Minibinder against arsenate reductase from Burkholderiales: mutation notes

Target, arsenate reductase (glutaredoxin) from Burkholderiales, possibly one domain of it: MITIYHNPRCSKSRAALEIAQQYAEQHQLALQVVEYLKTPLNSAQLQTLQTQLGAQASELVREHSDLTEEQQRQILLEQPELMQRPIIRFNDKAVIARPTELIHRLLTE
Starting binder, an 82-residue minibinder: VERQRIKYRRQIRENQAQIDILQGKIDKVKAREQAVMNVITEGDTELNAQAKALRQQIIEIMLVQIYHKSRKQAAEQKLAAL

A model of the two together, with the target as the first chain:
């Protein structure tokens, strides 16, 4: 199952959704779309996401890369709009799809 | 023991006051950021830079607020252990 953390007001997030939709249809995969502003991630979900992002975890909060993972979680529990987007999750790995070429690398590995 | 209870209750009140002041500041900066986002147009580099700076301000204020939340929680735990 492919999961996208999506903001419909973000053009890069819309572009990533189209790529994920097309790939899921072509490969007969389930696609889960999470609008994280309506259904924010809880602490456990954020911790899992940080693990799956690996090196990109430092970029999880928009505009601020010097935060510890604990600080990121504390901020994003209170202000989910500060989460970087789009994010694609597949097979226990995740990517911040900036640039969108990272989606193909995630889905084919 | 009663002196320690008074001390921890004071610490709880003082940190809560800072949390509330900082929440007011966060709300004001969020309102300014929303106002910029409401009028921003595609390619407006000046307003985009303003929105970015406002989001960075929110994060910095939140870090100070998190510090006070942590100190309040520690005092609450010590008070409960008495």
């Amino acid at each position: 199952m492919i999961t996208i953390y999506h903001n419909p007001r973000c053009s890069k997030s819309r572009a990533a959704l189209e790529i994920a939709q097309q790939y899921a249809e072509q490969h007969q995969l389930a696609l889960q779309v999470v609008e994280y502003l309506k259904t924010p991630l809880n602490s456990a979900q954020l911790q899992t996401l940080q693990t799956q992002l690996g090196a990109q975890a430092s970029e999880l909060v928009r505009e601020h890369s010097d935060l510890t993972e604990e600080q990121q979680r504390q901020i994003l529990l209170e202000q989910p709009e500060l989460m970087q987007r789009p994010i694609i999750r597949f097979n226990d790995k995740a990517v911040i799809a900036r640039p969108t070429e990272l989606i193909h690398r995630l889905l084919t590995e | 023991v009663e002196r320690q209870r008074i001390k921890y209750r004071r610490q709880i009140r003082e940190n809560q006051a800072q949390i509330d002041i900082l929440q007011g500041k966060i709300d004001k900066v969020k309102a300014r950021e929303q106002a910029v986002m409401n009028v921003i147009t595609e390619g407006d580099t000046e307003l985009n830079a303003q929105a970015k700076a406002l989001r960075q301000q929110i994060i910095e204020i939140m870090l100070v607020q998190i510090y006070h939340k942590s100190r309040k929680q520690a005092a609450e735990q010590k008070l409960a252990a008495l």

Enzymes of this family reduce arsenate to arsenite. The binder was placed against a patch made of target helix residues Q71, Q74, I75, E78, E81 and L82 and loop residues R9, V61, R62, E63, H64, L67 and Q79, so charged groups of both signs sat beside a few greasy spots. Two binder helices covered it. On helix 1, K30 hydrogen-bonded to target Q79 and formed a salt bridge with E81. On helix 2, K52, R55 and Q56 met E63, with R55 also close to the like-charged R62, while I59, M62, L63 and I66 ran as a mostly greasy strip from V61 to Q79. Everything here is computed, not measured: the structures are models, and each reported effect rests on an interface score from a structure prediction model.

The first candidate carried M37->E/I58->M. On the starting binder, M37 (helix 1) had no steady target contact and I58 (helix 2) only grazed L82. Tried together, they raised predicted binding to the target, and the pair became the current lead. The backbone of E37 now hydrogen-bonded to R9, and M58 lay against Q79. Methionine's longer nonpolar side chain may have helped at 58, but the two effects were not separated.

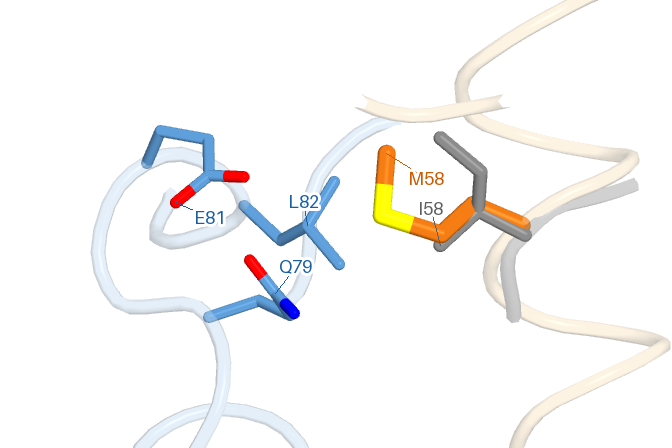
Close-up of I58->M near target residues Q79, E81 and L82, with the old side chain in gray, the new one in orange and the target in blue. Only one of the repeated predictions is pictured each time, with dashes for its possible hydrogen bonds; the text counts only contacts that most of the models share.

Next came R55->K/I59->Q, both on helix 2. R55 bridged to E63 and lay over R62 and L82; I59 covered V61 and H64. Against the target, this pair made for a far worse binder by prediction, and the lead stayed. The model did not settle on a clear placement for either new side chain. Long, polar glutamine was probably a poor stand-in for isoleucine beside V61, though K55 may share the blame.

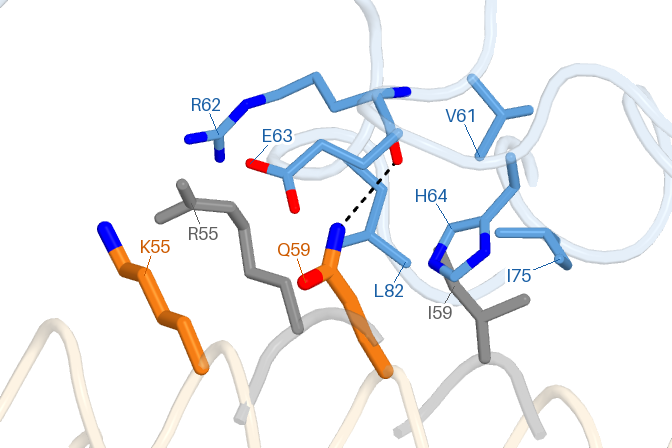
Close-up of R55->K/I59->Q near target residues V61, R62, E63, H64, I75 and L82.

Another candidate had L63->A/Y67->K. L63 sat on L67 and Q71 of the target, while Y67, further along helix 2, had no steady contact. Per the model, the pair probably lowered affinity for the target, and it was dropped. A63 only grazed L67, and K67 touched nothing steadily. I66 picked up Q71 and I75, which evidently did not make up the difference. Lost nonpolar bulk at 63 is the likelier cause.

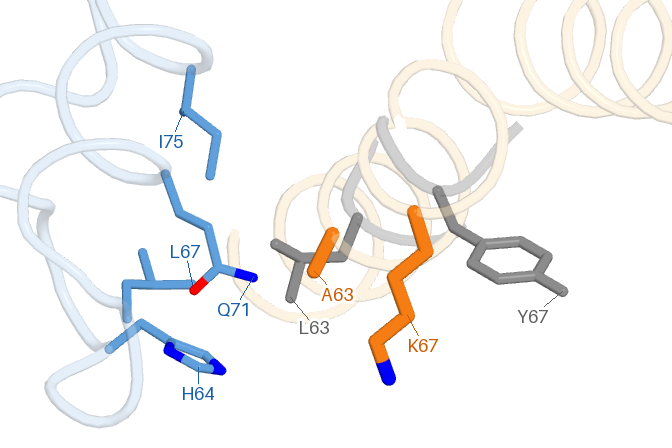
Close-up of L63->A/Y67->K near target residues H64, L67, Q71 and I75.

M62->N/I66->S changed two more helix 2 residues. M62 covered I75, E78 and Q79, and I66 rested on Q74. Binder with both mutations: a far weaker predicted hit than the current lead, so not kept. Neither new side chain had a reliable modelled position. Small polar groups probably could not replace the nonpolar cover around I75.

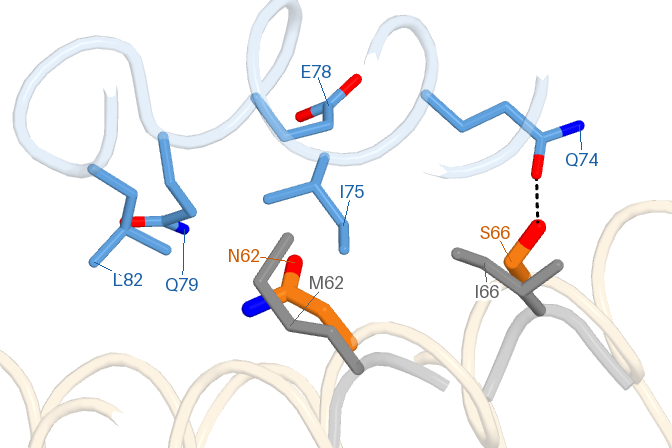
Close-up of M62->N/I66->S near target residues Q74, I75, E78, Q79 and L82.

N38->D/M58->R paired a helix 1 residue that grazed R9 with the methionine lying on Q79. Put simply, the pair was predicted to make the binder stick to the target less tightly, and the lead was unchanged. R58 gained a hydrogen bond to Q79, a salt bridge with E81 and contact with L82, but K30 lost its hold on Q79, M62 let go of E78, and D38 had no steady contact. R58 perhaps competed with K30, which already served the same patch.

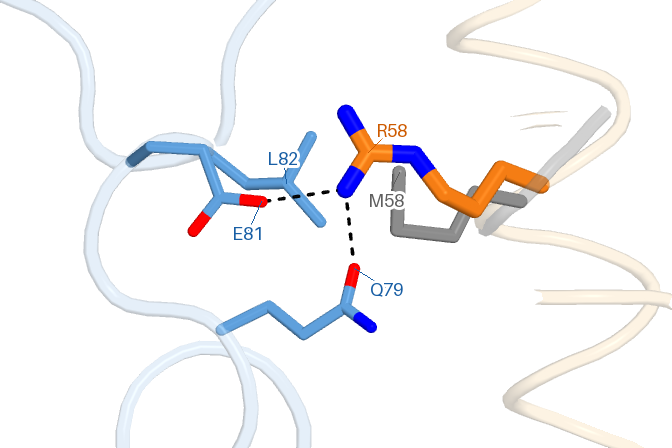
Close-up of M58->R near target residues Q79, E81 and L82.

E37->Q/I66->Y touched the residue whose backbone bonded to R9 and the isoleucine on Q74. Tried together, they sent predicted binding to the target down sharply; the lead stayed. Q37 lost the R9 bond. Y66 still lay on Q74, and M58 gained L82. Tyrosine's extra bulk may have fitted badly, but the contacts do not show which mutation did the harm.

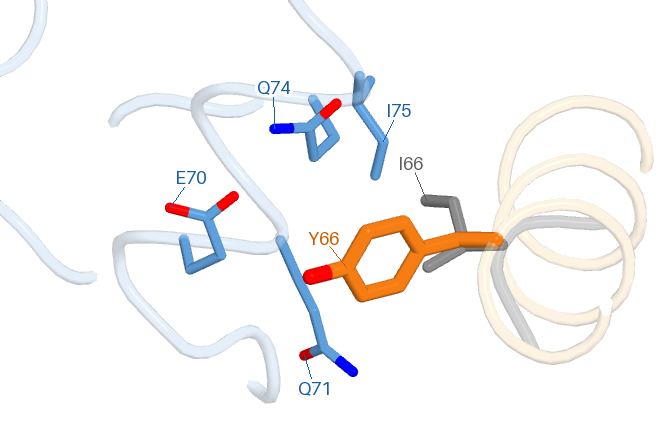
Close-up of I66->Y near target residues E70, Q71, Q74 and I75.

E37->R/K52->R put arginine at both positions. E37 held R9 through its backbone, and K52 (helix 2) lay on E63. Against the target, this made for a far worse binder by prediction, and it was discarded. R37 lost the R9 bond. R52 formed a salt bridge with E63, but R55 lost its own, along with its contact to R62, and Q56 left E63. A positive charge at 37, near R9, is a plausible cause.

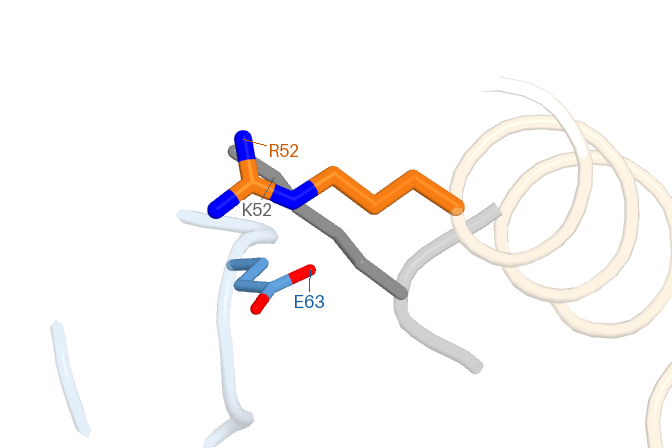
Close-up of K52->R near target residue E63.

E37->A/R55->G again removed the backbone bond donor's side chain at 37, this time alongside the arginine that bridged to E63 and covered R62 and L82. Per the model, the pair probably lowered affinity for the target by a large margin, and the lead held. A37 only grazed R9 and G55 only grazed L82; Q56 lost E63, and E33 came close to the like-charged E81. Glycine has no side chain with which to replace the salt bridge.

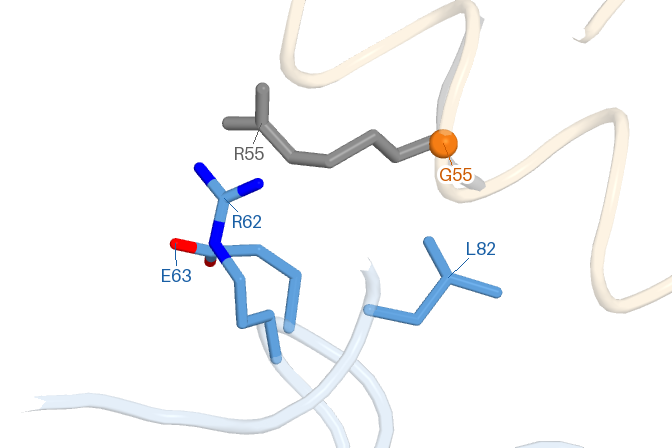
Close-up of R55->G near target residues R62, E63 and L82.

R55->A/I59->V trimmed the same arginine and the isoleucine on V61 and H64. Binder with both: a weaker predicted hit than the current lead, so not adopted. A55 merely grazed E63 and L82. V59 kept H64, lost V61 and reached L67 and L82. Elsewhere, E33 bridged to R62, N38 hydrogen-bonded to R9 and M58 met L82, while K30 lost packing on Q79. The missing charge at 55 probably outweighed those gains.

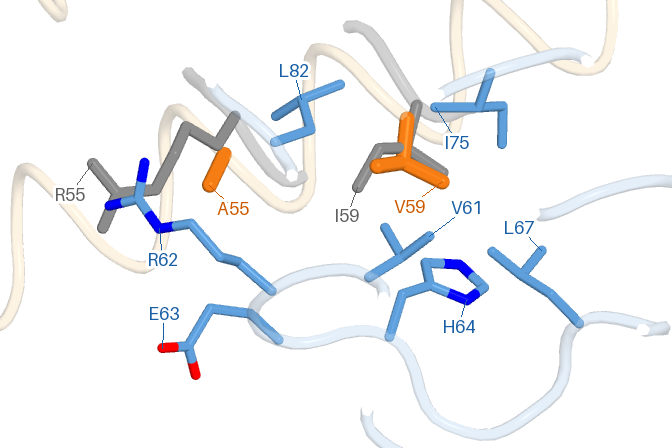
Close-up of R55->A/I59->V near target residues V61, R62, E63, H64, L67, I75 and L82.

E33->Y/Q56->M came next. E33 (helix 1) had no steady contact in the lead, and Q56 (helix 2) lay on E63. Put simply, the pair was predicted to make the binder stick to the target more tightly, and it became the current lead. Y33 grazed R62 and E81, M56 moved onto H64, E42 hydrogen-bonded to S11, and I59 added L82. Nonpolar methionine may suit the ring of H64, but credit remains shared.

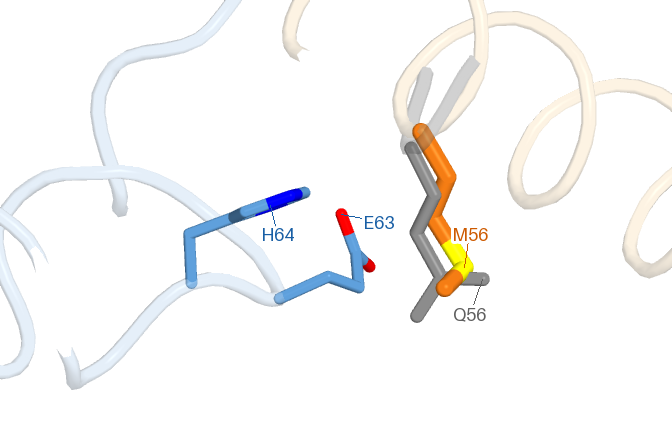
Close-up of Q56->M near target residues E63 and H64.

Y33->F/E37->K altered two helix 1 residues: Y33, grazing R62 and E81, and E37, bonded to R9 through its backbone. Tried together, they cut predicted binding to the target heavily, and the lead stayed. Yet F33 lay on E81, and K37 kept the backbone bond and added a salt bridge with E81. The contacts alone do not explain the loss; positive charge near R9 is one possibility.

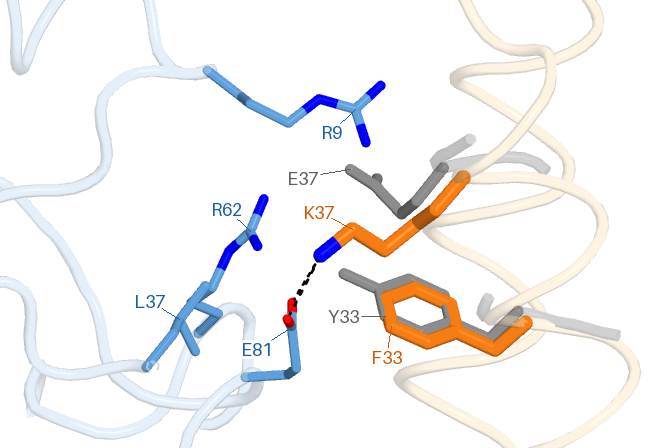
Close-up of Y33->F/E37->K near target residues R9, L37, R62 and E81.

N38->A/I59->T replaced an asparagine without steady contact and the isoleucine on V61, H64 and L82. Against the target, the pair made for a better binder by prediction and became the current lead. T59 kept only H64, while A38 grazed R9. M56 added E63 and L63 added I75. Smaller side chains may have let those neighbors settle, though the contacts give no firm explanation.

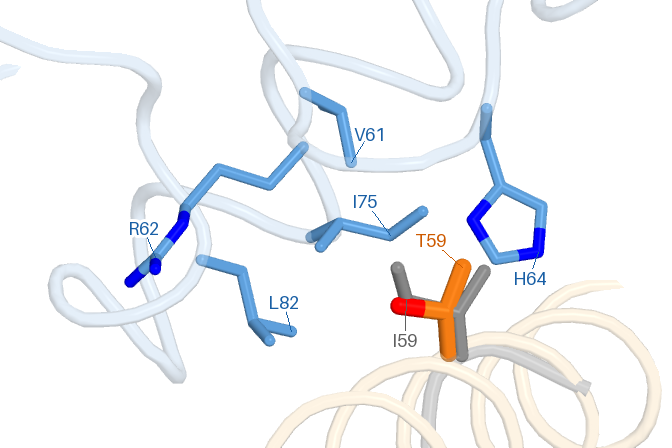
Close-up of I59->T near target residues V61, R62, H64, I75 and L82.

E37->M/E60->N changed the residue bonded to R9 and a helix 2 glutamate hydrogen-bonded to H64. Per the model, the pair probably did not alter affinity for the target, and the lead was kept. Both hydrogen bonds survived. The one at 37 comes from the backbone, so it need not depend on glutamate's charge.

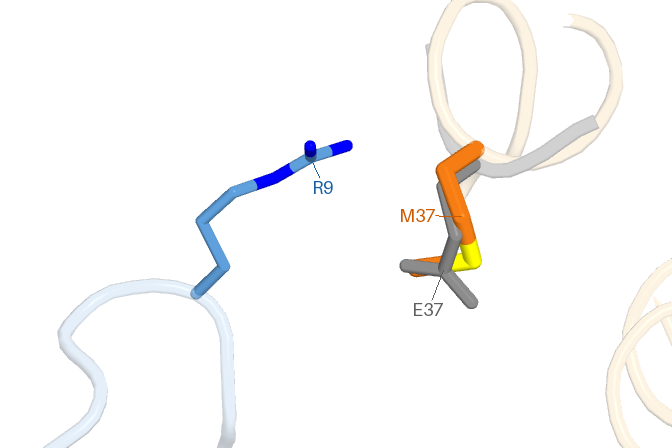
Close-up of E37->M near target residue R9.

K52->E/M58->A affected the lysine on E63 and the methionine on Q79. Binder with both: a far weaker predicted hit than the current lead, so rejected. E52 still lay on E63, now with like charges close together, and A58 only grazed Q79. K30 lost its hydrogen bond to Q79 and its salt bridge with E81. Q23 gained a hydrogen bond to E78, but D27 brought another negative charge near it. Charge repulsion probably contributed.

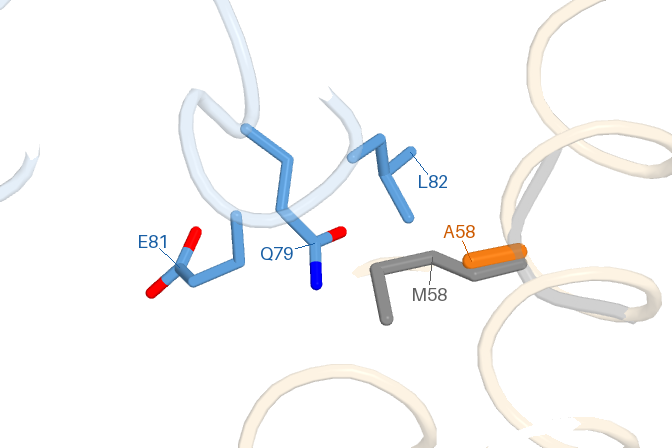
Close-up of M58->A near target residues Q79, E81 and L82.

I40->K/K52->R changed a loop residue grazing R9 and the lysine on E63. Put simply, the pair was predicted to leave the binder sticking to the target just as before, and the lead was kept. K40 still grazed R9 and R52 still lay on E63. Arginine kept lysine's positive charge, which fits the flat result.

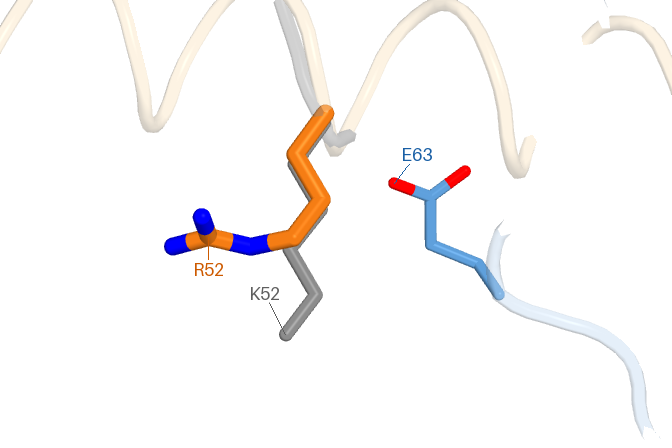
Close-up of K52->R near target residue E63.

K30->I/Y33->V removed the lysine that held Q79 and E81 and the tyrosine lying on E81. Tried together, they lowered predicted binding to the target by a wide margin, and the lead stayed. I30 still covered Q79 but lost the hydrogen bond and salt bridge; V33 had no steady contact. Losing the positive charge opposite E81 is a likely reason.

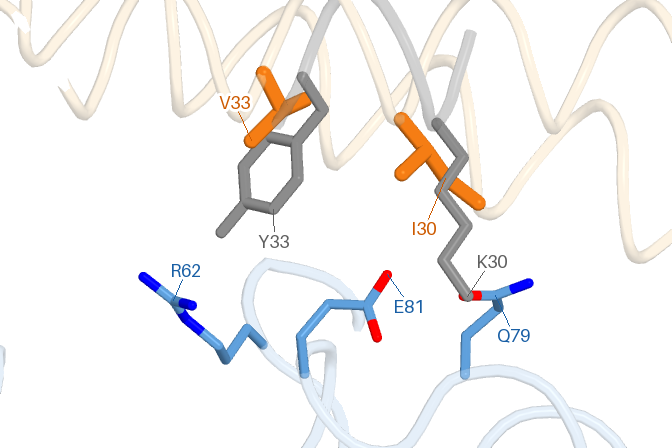
Close-up of K30->I/Y33->V near target residues R62, Q79 and E81.

The best design was therefore the lead set by N38->A/I59->T, which also carried M37->E, I58->M, E33->Y and Q56->M. It was predicted to be a far better binder than the starting one, with a confident modelled interface.

Final binder: VERQRIKYRRQIRENQAQIDILQGKIDKVKARYQAVEAVITEGDTELNAQAKALRMQMTEIMLVQIYHKSRKQAAEQKLAAL

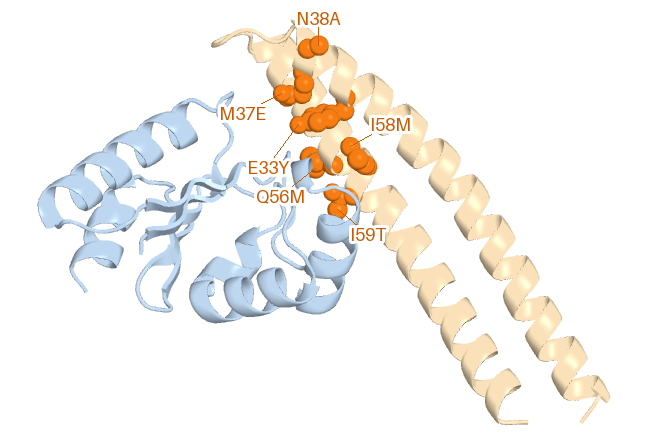
The whole final complex, with the target in pale blue, the binder in pale orange and the side chains that differ from the start as orange spheres.

For this target, the predictions favor a helix 2 with a nonpolar strip at M62, L63 and I66, covering L67, Q71, Q74, I75, E78 and Q79. Shrinking L63, or making M62 and I66 polar, went with losses, and tyrosine at 66 did no better in its pair. Positive charge is favored at three places: K30 for E81, R55 for E63, and position 52 beside E63, where lysine and arginine both seem acceptable. R55 looks demanding, since lysine, alanine and glycine all came with losses, though always alongside a second mutation.

Methionine is favored at 58, where arginine and alanine both sat in weaker pairs, and at 56, next to E63 and H64. Threonine at 59 and alanine at 38 arrived together, so their shares are unknown. Y33 also looks worth keeping, with the same caution. At 37, glutamate or methionine appears to serve, with the backbone bond to R9 in place; at 60, glutamate or asparagine does. What to avoid, on these predictions, is negative charge at 52, positive charge at 37, and new contacts that pull K30 or R55 off their partners.